A tryptophan sits amid the helical surface considered here, on a DUF2383 domain-containing protein. A second tryptophan and several aliphatic side chains lie near it, and polar and charged residues form a neighboring patch.

Target sequence: MPWDESKLNTLLRDEISAVETYQQALDKLRSEPEIAETAQISSICEDHRDSANKLRERIIRNGGKPTEDSGAWGTWSKMVMGGAKLIGDKAALTALRQGEENGIQDYQDALQETDLPADVRNLIQTTLLPRQQQHLNVLNRLIESP

Starting design, a 63-residue minibinder: DDEDDEDNEEEIEELKEIAVEFFAEQKAFVDAAMAEGDPDAKKMEKYRRELKKIIAEIIAELQ

Predicted complex (target, then binder):
């Protein structure tokens, strides 16, 4: 087959995992005094939900079958977040940053594939990758904030 | 400004114990993923090592 459906589903699993781990982080933040970073984290979580939906639509449009869960990566990520939250906010934010870094790398790897469907390439270049790079900037600021 | 250093030391030791358990759990997960040939196992190991270093620094800064 001219295109590897598995790579698209890797991207979708990354986004599903992000939704799951951002929700874990939000659950912790809601149980503590309200802080400005809760709104930013919530906005990023919504971005990941939108990104997952867009990837799902493109996988279907290109004749693939979208994954329904985050797989082993998601299980790993949820375990990491569960522990990081117990250590503190900075550790939890660091775990979220690792997820964003992983997603960025996977998007960049996908763009190196010459057989990537044109509509998926355009989605990544114009929306998904820039969005995720902005998430990384936000998390860096929150982690480095006194 | 915290005048009760004994409570702070207890919290730090508790965090250290949580961290030890946390990293042991992560190591076990990665070892199993490696044994099963999971394509993400190497990424998990990379992130495990990075997170361990950062958390060690976070805890050290509390002392």
């Amino acid at each position: 087959m001219p295109w590897d459906e598995s790579k698209l589903n890797t991207l979708l699993r990354d986004e599903i995992s992000a939704v799951e781990t951002y929700q874990q982080a939000l659950d912790k933040l809601r149980s503590e005094p309200e802080i400005a970073e809760t709104a930013q984290i919530s906005s990023i979580c919504e971005d990941h939900r939108d990104s997952a939906n867009k990837l799902r639509e493109r996988i279907i449009r290109n004749g693939g079958k979208p994954t329904e869960d985050s797989g082993a990566w998601g299980t790993w990520s949820k375990m990491v977040m569960g522990g990081a939250k117990l250590i503190g906010d900075k550790a939890a934010l660091t775990a979220l940053r690792q997820g964003e870094e992983n997603g960025i790398q996977d998007y960049q790897d996908a763009l190196q594939e010459t057989d990537l469907p044109a509509d998926v390439r355009n989605l990544i270049q114009t929306t998904l990758l820039p969005r995720q790079q902005q998430h990384l900037n936000v998390l860096n600021r929150l982690i480095e904030s006194p | 400004d915290d005048e009760d250093d004994e409570d702070n030391e207890e919290e730090i030791e508790e965090l250290k114990e949580i961290a030890v358990e946390f990293f042991a759990e992560q190591k076990a997960f990665v070892d199993a993923a490696m044994a099963e040939g999971d394509p993400d196992a190497k990424k998990m190991e990379k992130y495990r090592r990075e997170l361990k270093k950062i958390i060690a620094e976070i805890i050290a800064e509390l002392q």

Nothing was tested in the laboratory, and all structures and effects on binding were computed. In the starting complex, the binder's first helix lay along the target from Thr75 to Ile87, while its second met Trp73, Trp76 and the stretch from Ile87 to Asp106. Each variant was built on the best design so far, called the baseline, and compared with it.

## Variant 1: E25Y and Y47V

In the model, E25Y and Y47V together rendered the binder less sticky toward the target, and neither was kept. On the binder's second helix, Tyr47 had rested against target Trp73, Gln98 and Asn102, with hydrogen bonds to the latter two. Valine gave these up and touched Trp76 instead, while binder Lys43 lost its hydrogen bond to Asn102 but gained other contacts. On the first helix, Tyr25 met target Met79, as the glutamate had. Removing the Tyr47 ring is the likelier cause, although the substitutions were not tested separately.

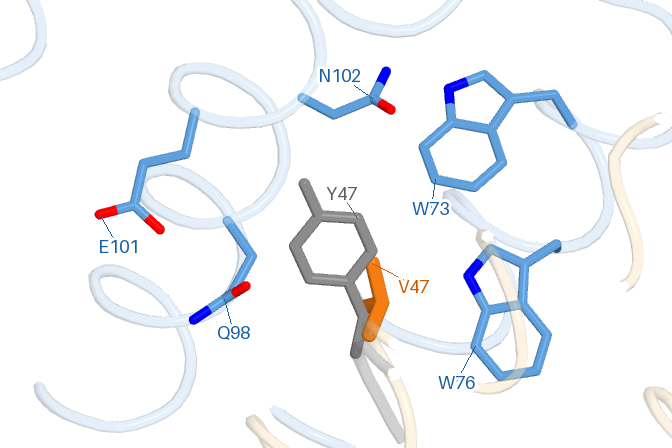
Y47V near target Trp73, Trp76, Gln98 and Asn102, with the old side chain in gray, the new one in orange and target residues in blue. Only one of the repeated predictions is pictured each time, with dashes for its possible hydrogen bonds; a bond that most other predictions lack is treated as absent in the text.

## Variant 2: L15V

The model suggested that L15V had little effect on recognition of the target, so the baseline stood. Leu15, on the binder's first helix, had leaned on target Ile87, which the shorter valine scarcely reached. That hydrophobic contact apparently contributed little.

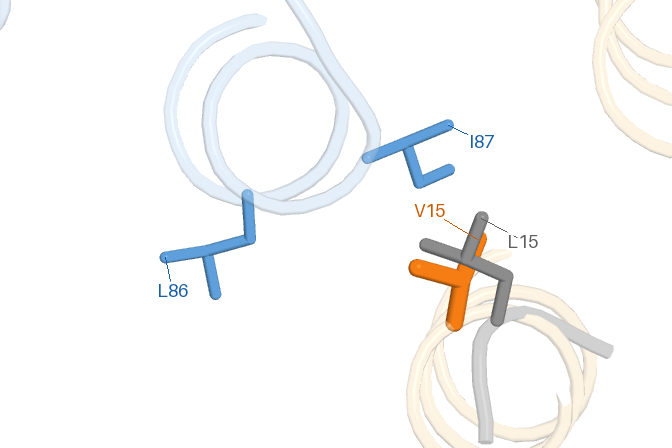
L15V beside target Leu86 and Ile87.

## Variant 3: F22L and E50K

With F22L and E50K, the binder was expected to bind more tightly, and both substitutions entered the baseline. On its second helix, Glu50 had placed a negative charge close to target Glu101, and lysine turned that repulsion into a salt bridge. On its first helix, Phe22 had covered target Val80, Gly83, Ala84 and Ile87, of which leucine retained Gly83 and Ile87. Binder Lys43 also settled against target Trp73 and Asn102. The charge reversal offers the simplest explanation, but no variant separated it from the smaller side chain at position 22.

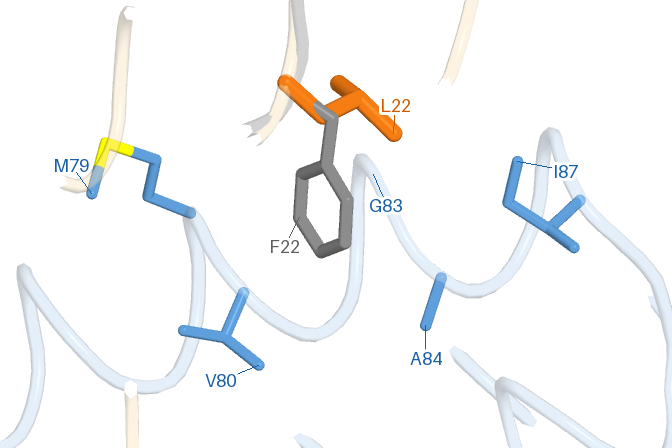
F22L among target Met79, Val80, Gly83, Ala84 and Ile87.

## Variant 4: V30I

The prediction for V30I was that it probably made no real difference to affinity, and it was not adopted. Valine and isoleucine both contacted target Trp76 from the binder's first helix. The added carbon found no new partner, suggesting that valine was already large enough.

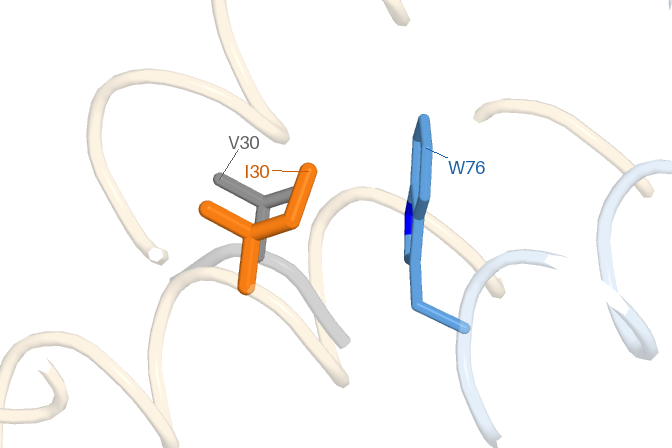
V30I next to target Trp76.

## Variant 5: D38N and K43H

D38N and K43H left the modelled binder far less sticky toward the target and were discarded. Lys43, on the binder's second helix, had lain against target Trp73, donated a hydrogen bond to Asn102 and formed a salt bridge with Asp106. Histidine, shorter and mostly uncharged, only grazed these residues. In the binder's loop, position 38 stayed at the fringe of target Ala72. The lost lysine contacts could explain the decline, though a share for D38N cannot be excluded.

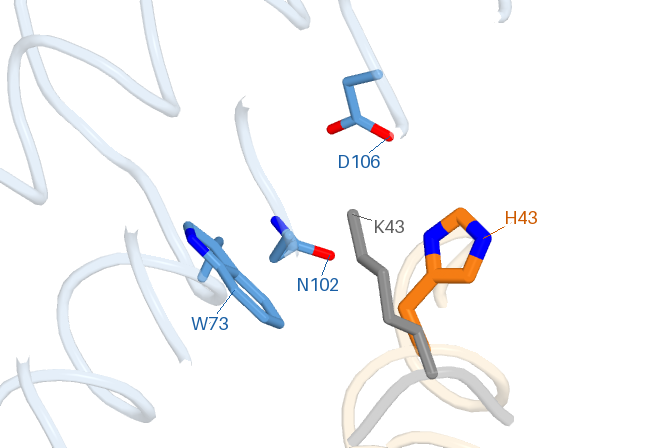
K43H with target Trp73, Asn102 and Asp106.

## Variant 6: I54A

According to the model, I54A left recognition of the target about the same, and the baseline was retained. Ile54, on the binder's second helix, had sat against target Thr94, and alanine nearly abolished that contact. A large hydrophobic group seemed to earn little opposite this small polar residue.

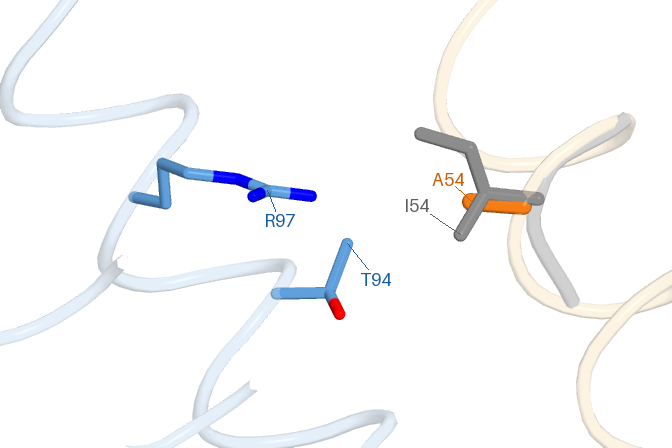
I54A opposite target Thr94 and Arg97.

## Variant 7: I55V

With I55V, the binder was expected to bind about as tightly as before, and the substitution was set aside. Although a carbon smaller, valine still reached target Ile87 from the second helix. Preserving that hydrophobic contact probably accounted for the tolerance.

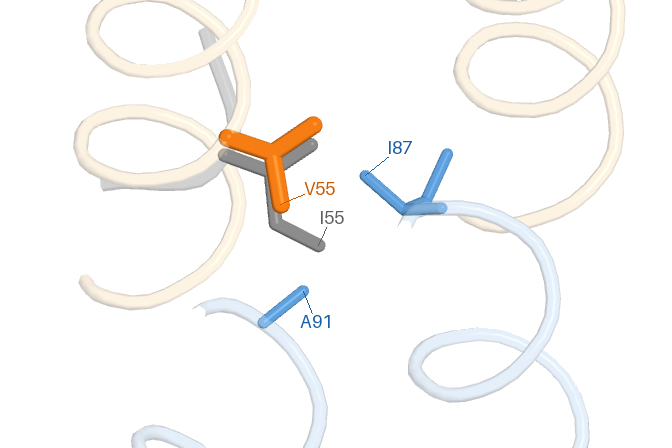
I55V near target Ile87 and Ala91.

## Variant 8: K43Y and R48M

The computed verdict on K43Y with R48M was a probable large loss of affinity, and neither was carried forward. Binder Tyr43 stayed against target Trp73 but lacked the lysine's hydrogen bond to Asn102 and salt bridge to Asp106. Further along the second helix, Arg48 had lain against target Trp76, which methionine hardly met. Each substitution removed both a positive charge and contact with the target, so either could have contributed.

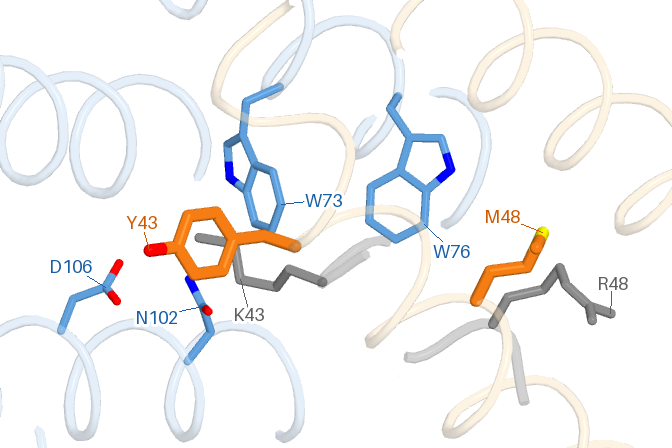
K43Y and R48M with target Trp73, Trp76, Asn102 and Asp106.

## Variant 9: F29V

F29V was predicted to make the binder less sticky toward the target, so the baseline kept its phenylalanine. From the first helix, the Phe29 ring had spanned target Thr75, Trp76 and Met79. Valine held on to Trp76 and Met79 but fell short of Thr75, suggesting that this patch is better covered by a broad side chain.

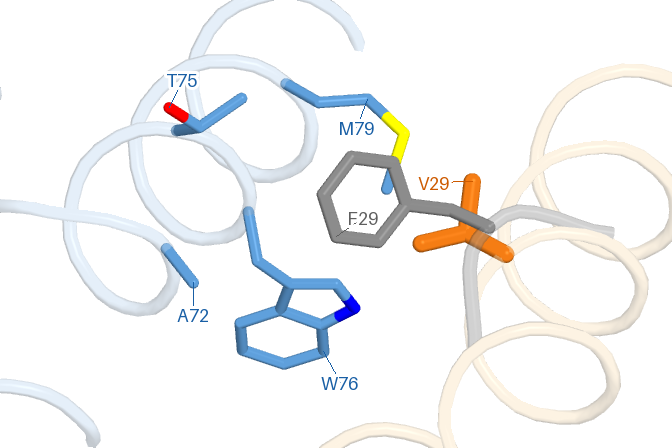
F29V facing target Ala72, Thr75, Trp76 and Met79.

## Variant 10: F29A and I55V

The model indicated that F29A with I55V greatly hindered recognition of the target, and the pair was dropped. Binder Ala29 remained near target Trp76 and Met79 but lost Thr75, and binder Lys43 fitted less closely against Trp73 and Asn102. Binder Val55 still met target Ile87. Because I55V alone had been neutral on this baseline, the loss most likely came from reducing the aromatic side chain to a methyl group.

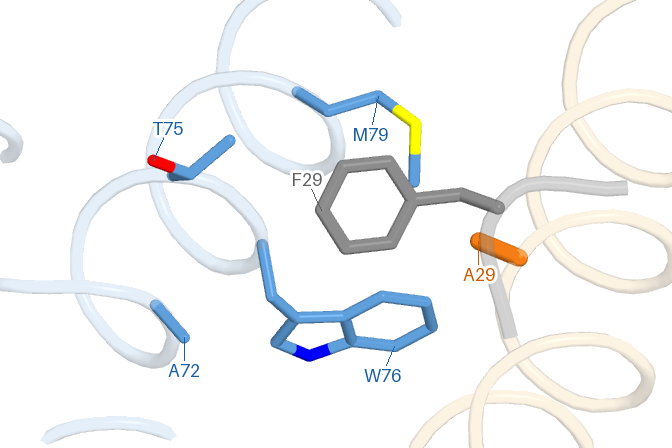
F29A with target Ala72, Thr75, Trp76 and Met79.

## Variant 11: F29I

With F29I, the binder was expected to bind much less tightly, and Phe29 again stayed. Isoleucine contacted target Trp76 and Met79 but missed Thr75, while on the same helix binder Ile18 parted from target Leu86. Hydrophobicity alone thus seemed insufficient to replace the flat ring. The contacts did not clearly explain why isoleucine fared worse than the smaller valine.

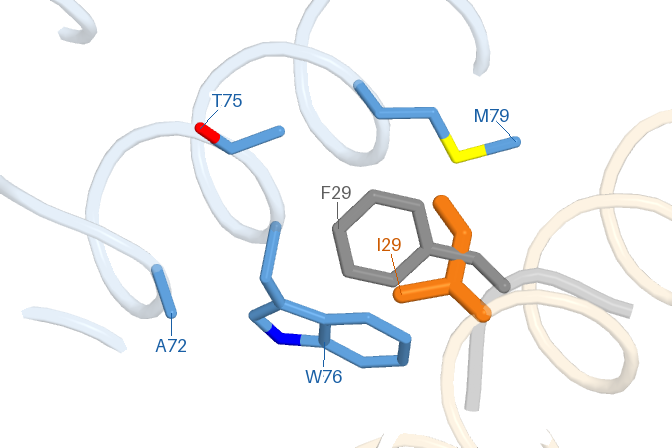
F29I beside target Ala72, Thr75, Trp76 and Met79.

## Variant 12: D38E

For D38E, the calculation pointed to a probable large drop in affinity, and the baseline was unchanged. Asp38, in the binder's loop, had only skimmed target Ala72, and the longer glutamate made fuller contact. However, binder Lys43 lost its hydrogen bond to target Asn102, and binder Ile18 and Leu22 drew away from target Ile87. The extra length may have disturbed how the binder was seated, outweighing the added contact.

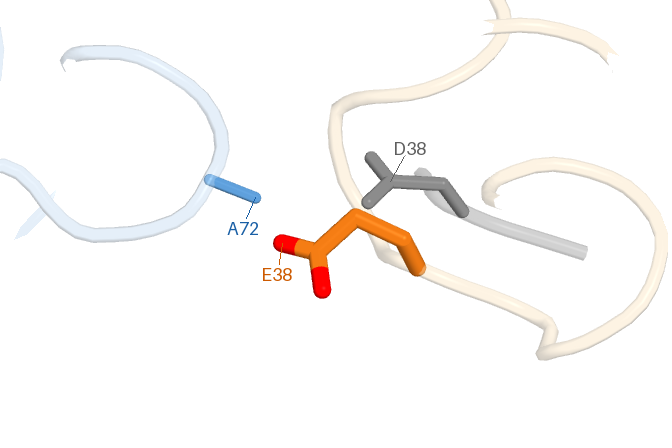
D38E next to target Ala72.

## Variant 13: L15A and K43R

As modelled, L15A and K43R rendered the binder much less sticky toward the target, and both were rejected. Binder Ala15 largely withdrew from target Ile87, as valine had done without penalty. Binder Arg43 preserved the Trp73 contact and the Asp106 salt bridge and added a bridge to target Asp14. It also lost the hydrogen bond to Asn102 and approached the like charge of target Arg13, while binder Tyr47 lost its hydrogen bond to the Asn102 backbone. Arginine was the likelier cause, though it was not tested alone, which suggests that position 43 needs more than a positive charge.

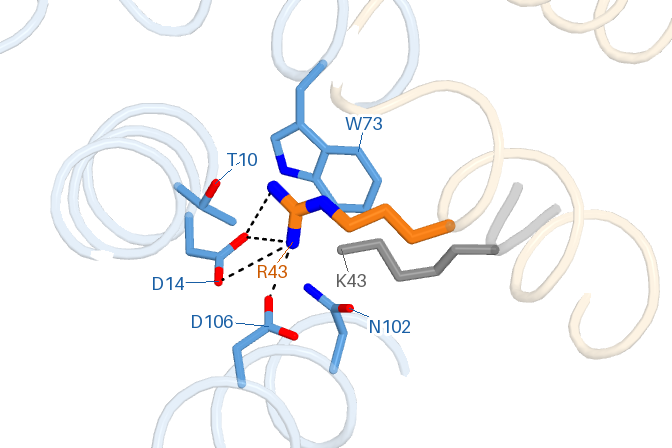
K43R among target Thr10, Asp14, Trp73, Asn102 and Asp106.

## Variant 14: K43L

The model suggested that K43L severely impaired recognition of the target, and lysine was retained. Leucine maintained hydrophobic contact with target Trp73 but could form neither the hydrogen bond to Asn102 nor the salt bridge to Asp106. With no other contacts altered, this was the clearest evidence that the lysine's amino group mattered. Every replacement at this position had lost the bond to Asn102.

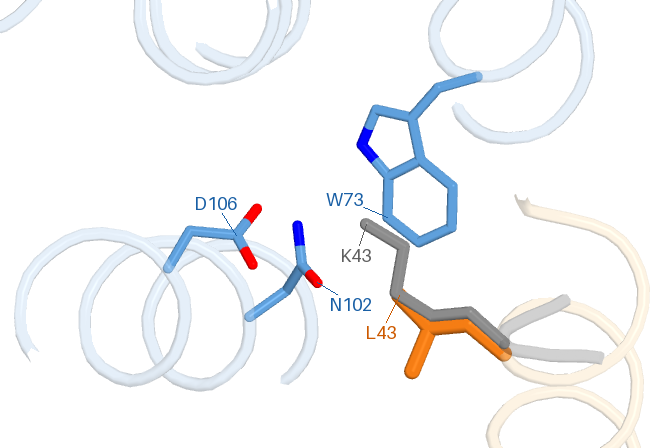
K43L near target Trp73, Asn102 and Asp106.

## Variant 15: I54S

With I54S, binding was expected to be about as tight as in the baseline, which stayed in place. Serine gave up the isoleucine's close contact with target Thr94 and merely brushed Thr94 and Gln98. Together with I54A, this implied that binder position 54 required neither bulk nor hydrophobicity.

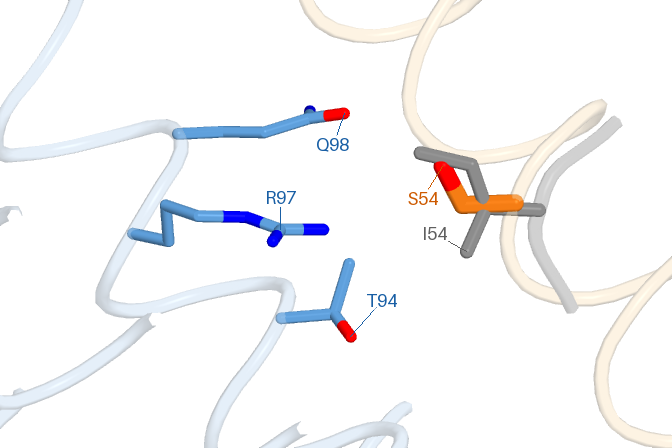
I54S opposite target Thr94, Arg97 and Gln98.

## Variant 16: Q26L

The prediction for Q26L was a probable gain in affinity, and the variant became the baseline. Gln26, on the binder's first helix, had held a polar side chain against target Trp76 and Met79. Leucine kept those neighbors and added Val80, while binder Phe29 gained contact with target Ala72. Glutamine had also reached Val80 in several variants that brought no improvement, so the benefit more plausibly came from matching a nonpolar side chain to a nonpolar patch.

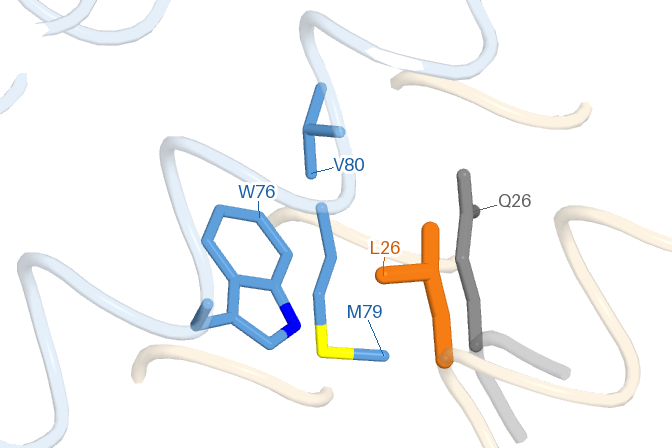
Q26L with target Trp76, Met79 and Val80.

## The resulting design

The best design carried F22L, Q26L and E50K. It was predicted to bind better than the starting design, and its interface was modelled with confidence.

Final sequence: DDEDDEDNEEEIEELKEIAVELFAELKAFVDAAMAEGDPDAKKMEKYRRKLKKIIAEIIAELQ

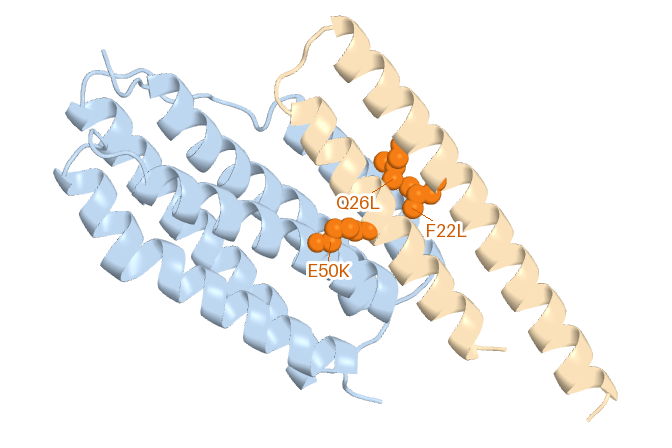
The whole final complex, with the target in pale blue, the binder in pale orange and the side chains changed by F22L, Q26L and E50K as orange spheres.

## What the predictions favored

On the binder's first helix, the predictions favored nonpolar cover for the surface around target Trp76 and Met79, with an aromatic ring at position 29 and leucine rather than glutamine at 26. On the second helix they favored lysine at 43, whose chain lay along target Trp73 while its amino group engaged Asn102 and Asp106. Less direct support, from paired substitutions, went to keeping Tyr47 and to combining Leu22 with Lys50. The latter removed a negative charge near target Glu101, although it was not among the main contacts of the final complex.

Binder positions 15, 54 and 55 each tolerated a smaller side chain, and position 30 a slightly larger one, without predicted benefit. The changes to avoid were aliphatic replacements for Phe29, a lengthening of Asp38 to glutamate, and substitutions at 43 that gave up the hydrogen bond to target Asn102, probably even those that kept the positive charge.